User: How can a nanobody cover a site rich in greasy side chains while accommodating the charged groups among them? The target is an SRPBCC family protein from Actinomycetota.

Target sequence: MIIGTIEIDRPPAEVFAYLEELDRHSEWQGDLISSKIVSEGPVGVGTRATDTRKVPGGPREMTYEITEHDPPRKSSWQVLDGPVRGAGSVTVEPIGDGARSRVGVEFDLKGHGLGRLIAPFARRQAAREVPKAQAKLKEILERRAEGGSGERGGVSSPP

Starting nanobody: DVQLVESGGGLVQAGGSLRLSCAASGFTFSDYAMYWGRQAPGKGREWVSGIIPSGDDTAYASSVKGRFTISRDNAKNTLYLQMNNLKPEDTALYYCVKVTIIFVSPPGGVFLDEYWGQGTQVTVSS

Expert: It has to shield nonpolar surface from water without crowding it or leaving buried charges unpaired. Every structure and binding effect discussed here is computed, not measured. Residues are numbered sequentially along each chain, not by an antibody scheme.

User: Take the starting nanobody as the working design. Its I52, in CDR2, rests on target L117, and V110, in CDR3, on target V84. Classify the effect of I52W/V110Y on binding as increased, decreased or unchanged.

Expert: Predicted binding is greatly decreased. The mutant has no reliable pose, so its contacts are unknown. Two large aromatics may overfill spaces suited to aliphatic side chains, but neither can be blamed alone.

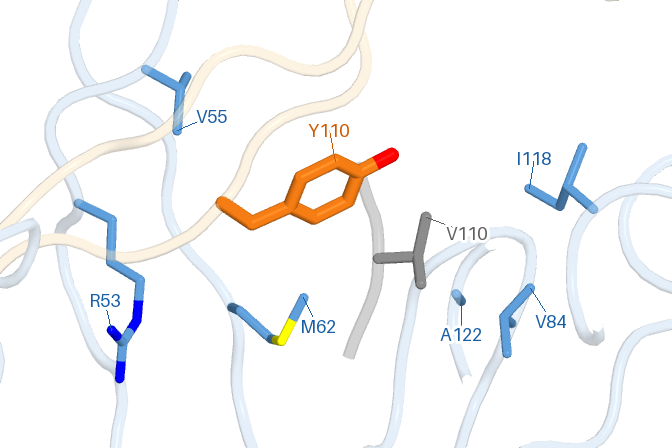
V110Y laid onto the earlier pose, with the old side chain gray, the new one orange, and target residues including M62, V84 and I118 blue. In every panel, a dashed line is a polar contact in that particular model; the discussion ignores those that don't recur across predictions.

User: Binder F103, in CDR3, only grazes target D31 and Q125. How does F103I change affinity?

Expert: It probably lowers it, by the prediction. No dependable complex emerges, and the faint original contacts don't explain the loss.

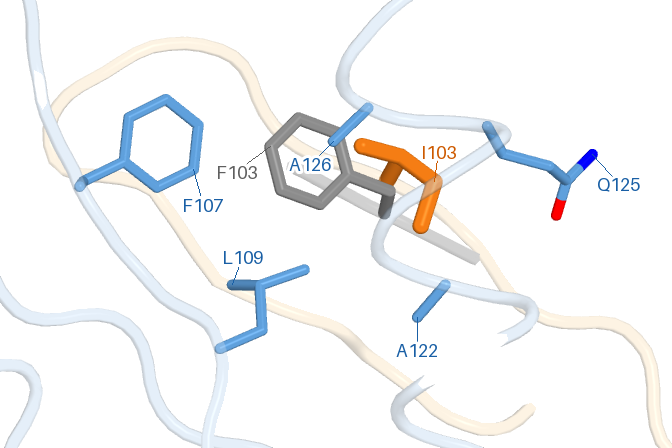
F103I with target F107, L109, A122, Q125 and A126.

User: F111, in CDR3, lies against target V55, R60, E61 and M62. Is the F111K mutant a stronger binder than the working design?

Expert: No, it is predicted to be weaker, and its placement is uncertain. Lysine could in principle pair with target E61, but it probably replaces the ring's broad packing surface poorly and brings positive charge near target R60.

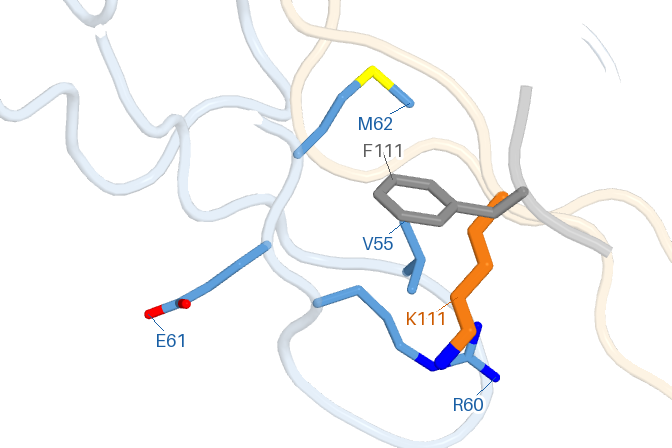
F111K laid onto the earlier pose, beside target V55, R60, E61 and M62.

User: What is the net effect on binding when F111P replaces that same ring on the patch around target M62?

Expert: A computed net loss, with no trustworthy pose to inspect. Proline has less reach than phenylalanine and restricts the backbone, so it may both uncover the patch and distort CDR3.

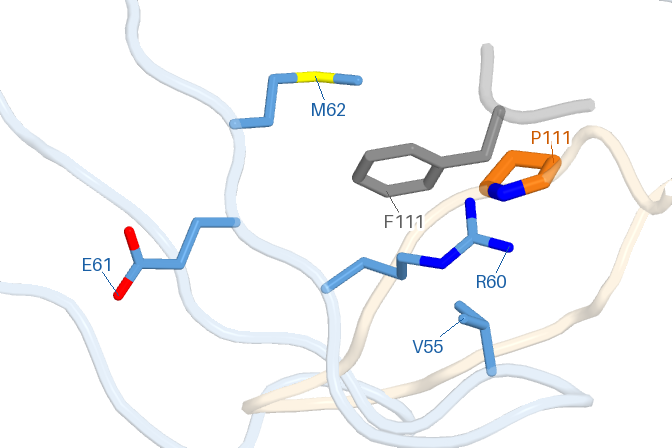
F111P laid onto the earlier pose, with target V55, R60, E61 and M62.

User: G108V/F111E changes that ring along with CDR3's G108, which just brushes target V79, G86 and L109. Tell me if this compromises binding.

Expert: Yes, predicted binding is compromised. The new contacts are unresolved and the two effects can't be separated, though the result fits the other losses that follow removal of the F111 ring.

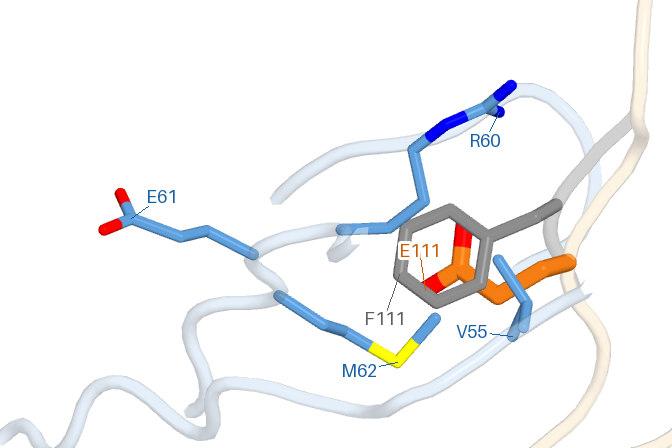
F111E with target V55, R60, E61 and M62.

User: D57, in CDR2, forms a salt bridge with target R116. Comment on whether D57W favours or disfavours binding.

Expert: It is expected to disfavour binding, and the mutant settles into no clear position. Tryptophan cannot form the salt bridge, but the trouble could just as well be accommodating its bulk.

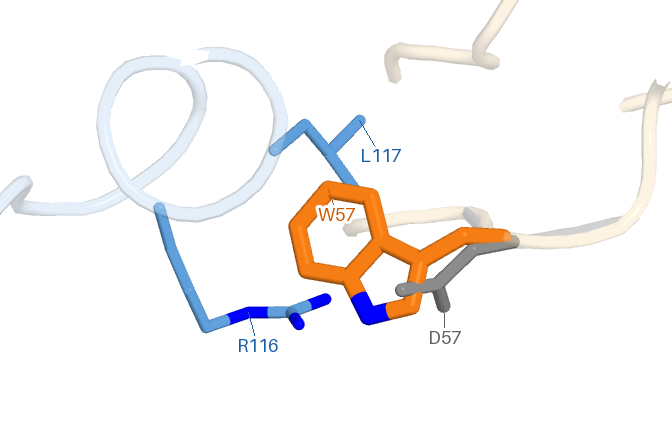
D57W laid onto the earlier pose, near target R116 and L117.

User: Next door, binder T58 makes a backbone hydrogen bond to target R116. Is binding increased, decreased or unchanged with T58G?

Expert: Decreased in the prediction, so the starting nanobody remains the working design. The mutant's contacts are uncertain. Glycine can still make backbone hydrogen bonds, but its flexibility may loosen this part of CDR2.

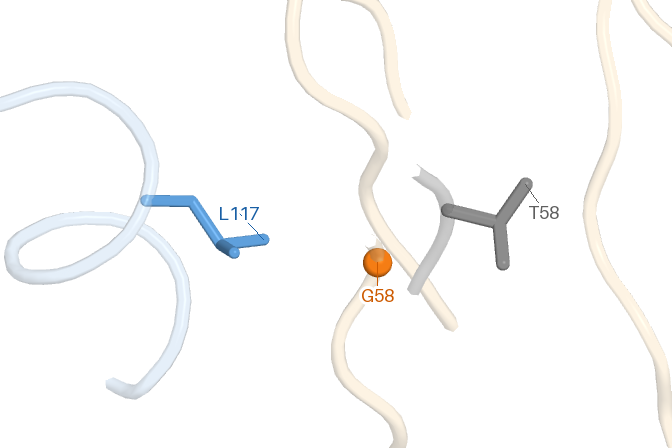
T58G with target L117.

User: A33, in CDR1, has no consistent contact with the target. What does A33F do to affinity?

Expert: It probably raises it, as modelled, and A33F joins the working design. The ring reaches L114, L117 and I118 on a target helix, likely covering hydrophobic surface that alanine is too short to reach. Elsewhere, binder I101 gains a backbone hydrogen bond to target Q125, and binder F103 meets target V130.

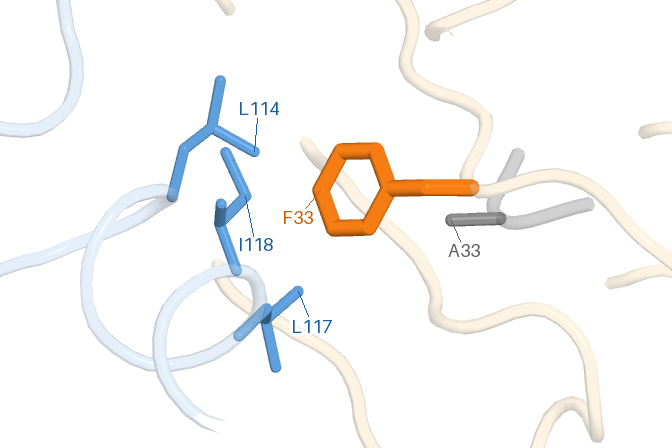
A33F with target L114, L117 and I118.

User: Y35, in CDR1, touches target L114, while G109, in CDR3, skims target M62. Does the Y35F/G109H mutant bind more strongly than the working design?

Expert: Yes, it is predicted to be stronger, and both mutations carry forward. F35 contacts target L114 and I118, and H109 settles against target M62. Framework W47 gains target P83 and I118, although some contacts disappear, including binder I101's new hydrogen bond. Shedding a hydroxyl may suit the greasy helix, and histidine may fill a gap, but their shares of the gain are unknown.

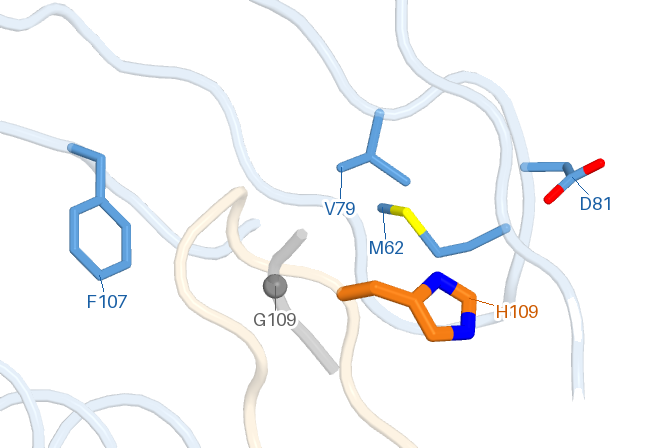
G109H with target M62, V79, D81 and F107.

User: In CDR3, F103 now leans on target D31, and S105 on target R53. What is the net effect of F103N/S105Q on binding?

Expert: Essentially no net effect is predicted, so the pair isn't kept. N103 hydrogen-bonds to target D31 and touches V55, while Q105 lies against target D31 and R53. Amides suit these charged neighbours and may offset the loss of the ring.

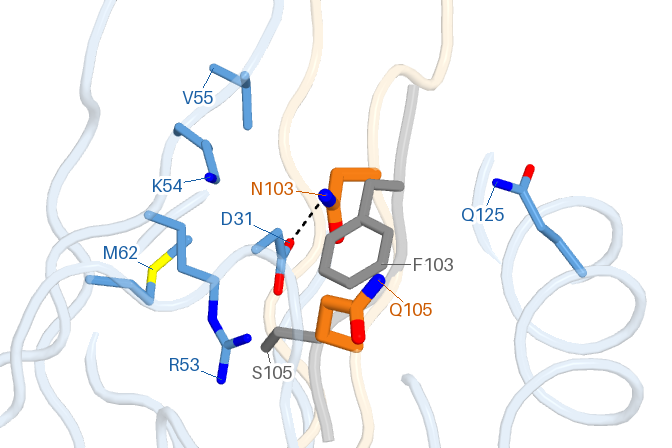
F103N/S105Q with target residues including D31, R53 and V55.

User: Binder D57 still pairs with target R116 and also touches L117. Tell me whether D57I compromises binding.

Expert: No, computed binding stays about intact, though the working design keeps D57. Isoleucine loses the salt bridge and hardly reaches target L117, while binder H109 gains a hydrogen bond to target D51. The bridge seems dispensable or compensated here. That hints that bulk is the problem in D57W, although that mutant comes from an earlier design.

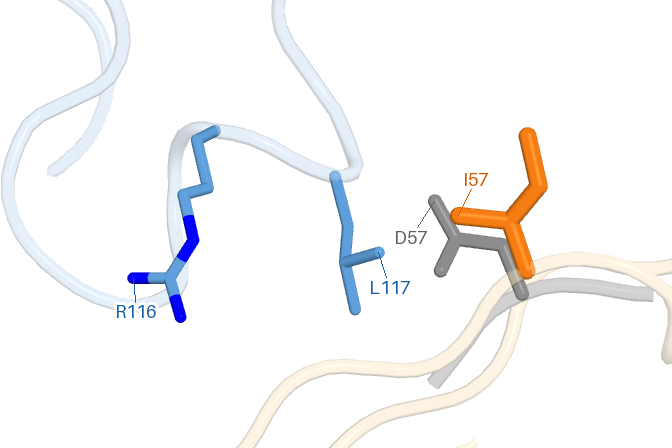
D57I with target R116 and L117.

User: Binder F103 contacts target D31, and its neighbour V104 sits against target A122, Q125 and A126. Does F103I/V104Q favour or disfavour binding?

Expert: It disfavours predicted binding. The positions trade partners: I103 takes target A122, Q125 and A126, while Q104 faces target D31, R53 and V55. Binder I101 loses target F121 and A122, so the rearrangement may cost useful packing. F103I also fares worse alone in the starting design, so glutamine need not be responsible.

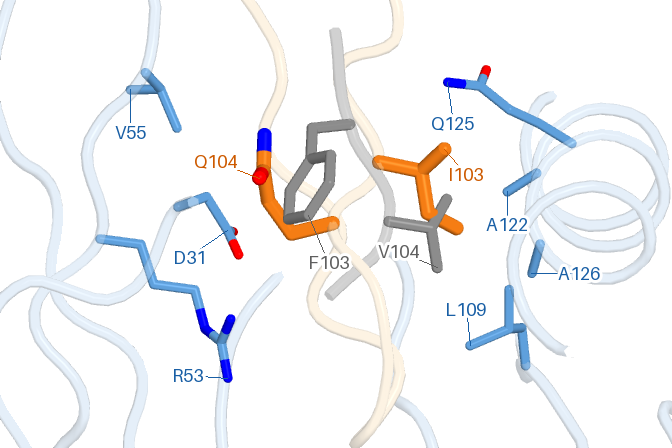
F103I/V104Q with target residues including D31, R53, A122 and Q125.

User: Binder G108 now shares a hydrogen bond with target G86, backbone to backbone. Classify binding with G108E as increased, decreased or unchanged.

Expert: Increased, according to the prediction, and G108E enters the working design. In place of that bond, E108 lies against target W77 and F107. The loop also shifts, with binder F103 meeting target A122 and Q125, and binder V104 meeting target D31. The gain may come from glutamate's methylene groups touching the rings, or from that shift. The contacts show no role for its charge.

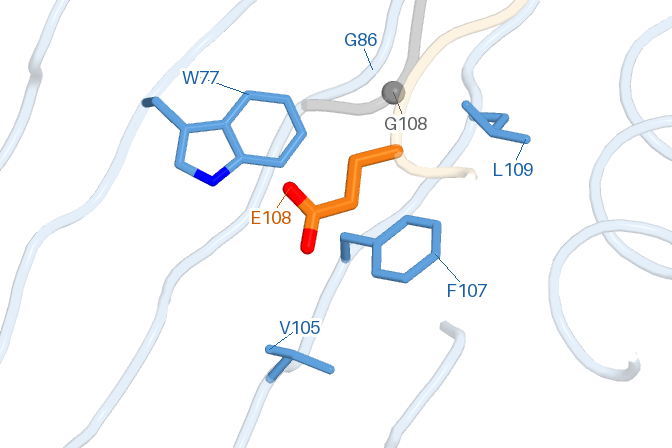
G108E with target W77, G86, V105, F107 and L109.

User: Binder F111 now spans target R53, V55, R60, E61 and M62. How does F111W alter affinity?

Expert: It probably lowers it, going by the computation. Tryptophan touches the same residues, but binder F103 and V104 lose the contacts they gain with G108E. The larger ring may fit only at the expense of the rest of CDR3.

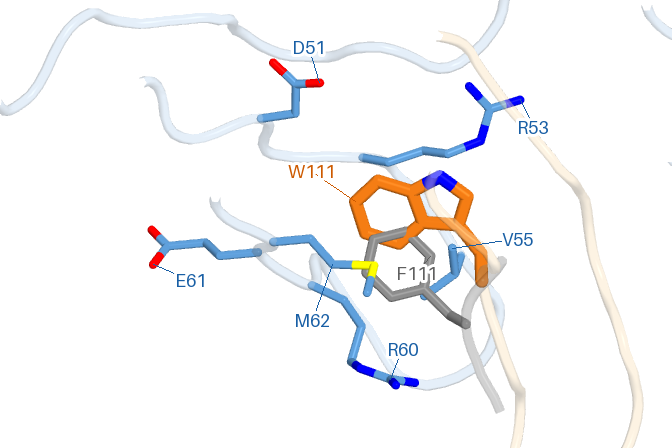
F111W with target D51, R53, V55, R60, E61 and M62.

User: I102, in CDR3, rests on target V55. Is the I102M mutant a stronger binder than the working design?

Expert: No, it is modelled as weaker, even though methionine keeps target V55 and adds P56. The contacts don't account for this; possibly the more flexible side chain costs more to hold still.

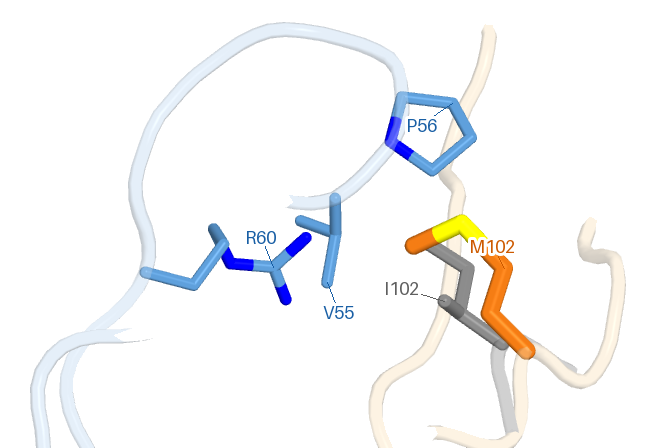
I102M with target V55, P56 and R60.

User: In CDR3, P106 touches target W28 and Q29, and P107 touches target A126, E129 and V130. What net effect does P106I/P107F have on binding?

Expert: A predicted net loss. I106 moves onto target E129, V130 and A133, while the binder's new F107 meets target W28, W77 and V105, with a backbone hydrogen bond to W77. The prolines may hold a loop shape worth more than these contacts, though neither is tested alone.

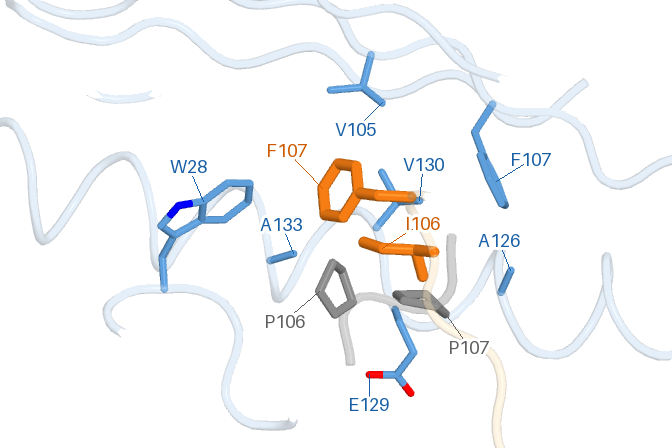
P106I/P107F, with the old binder laid onto the new pose, near target residues including W28, V105, E129 and V130.

User: Binder F35 sits against target L114 and I118. Tell me if F35L compromises binding.

Expert: Yes, predicted binding is severely compromised. Leucine loses target I118 and scarcely reaches L114, although binder F33 regains target L117. Being hydrophobic is apparently not enough here, and the ring's reach and flat face probably matter.

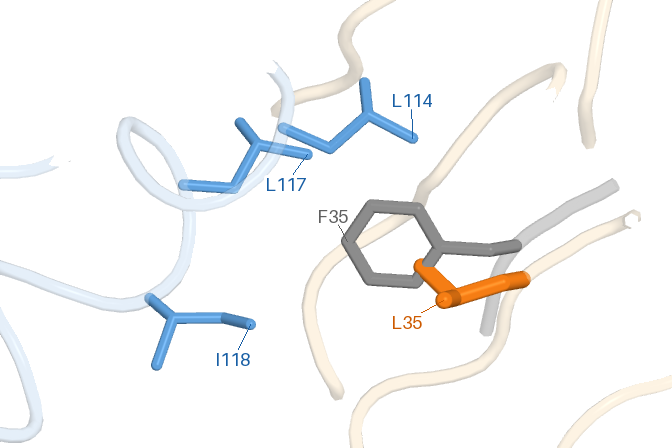
F35L with target L114, L117 and I118.

User: A59, in CDR2, touches target L117. Comment on whether A59V favours or disfavours binding.

Expert: It is expected to do neither appreciably, so A59 stays. Valine reaches target L114 and R116 as well as L117. There seems to be room for it, but little to gain from the added contact.

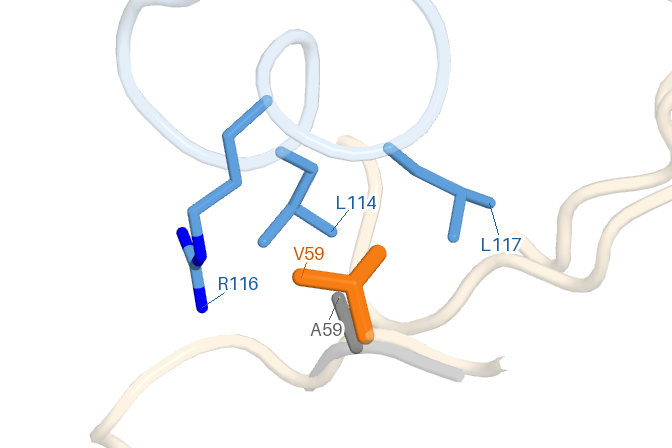
A59V with target L114, R116 and L117.

User: Which design is best overall?

Expert: The one carrying A33F/Y35F/G108E/G109H. It is predicted to bind far better than the starting nanobody, and its interface is modelled with confidence.

Final sequence: DVQLVESGGGLVQAGGSLRLSCAASGFTFSDYFMFWGRQAPGKGREWVSGIIPSGDDTAYASSVKGRFTISRDNAKNTLYLQMNNLKPEDTALYYCVKVTIIFVSPPEHVFLDEYWGQGTQVTVSS

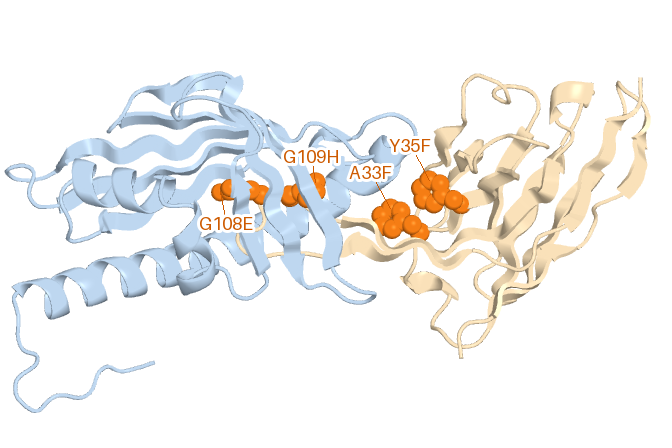
The whole final complex, with the target pale blue, the binder pale orange, and the side chains of A33F/Y35F/G108E/G109H as orange spheres.

User: What does this target want from a binder?

Expert: The predictions favour hydrophobic cover for the target helix bearing L114, L117, I118 and F121. Phenylalanines at binder positions 33 and 35 supply it, supported by W47, I52, P53 and I101. Nearby, binder position 58 does better with threonine than glycine, 57 accepts aspartate or isoleucine, and 59 accepts alanine or valine.

In CDR3, they favour phenylalanine at 111 against the patch around target V55 and M62, isoleucine at 102, and glutamate over glycine at 108, beside target W77 and F107. Binder H109 is supported only together with Y35F, and prolines 106 and 107 only as a pair.

The predictions argue against shortening binder F35 to leucine, replacing F111 even with a larger aromatic, placing isoleucine at 103 or tryptophan at 57, and putting bulky aromatics at 52 and 110 together. Added bulk appears most useful where a small residue leaves nonpolar target surface uncovered, and extra contacts alone do not guarantee better predicted binding.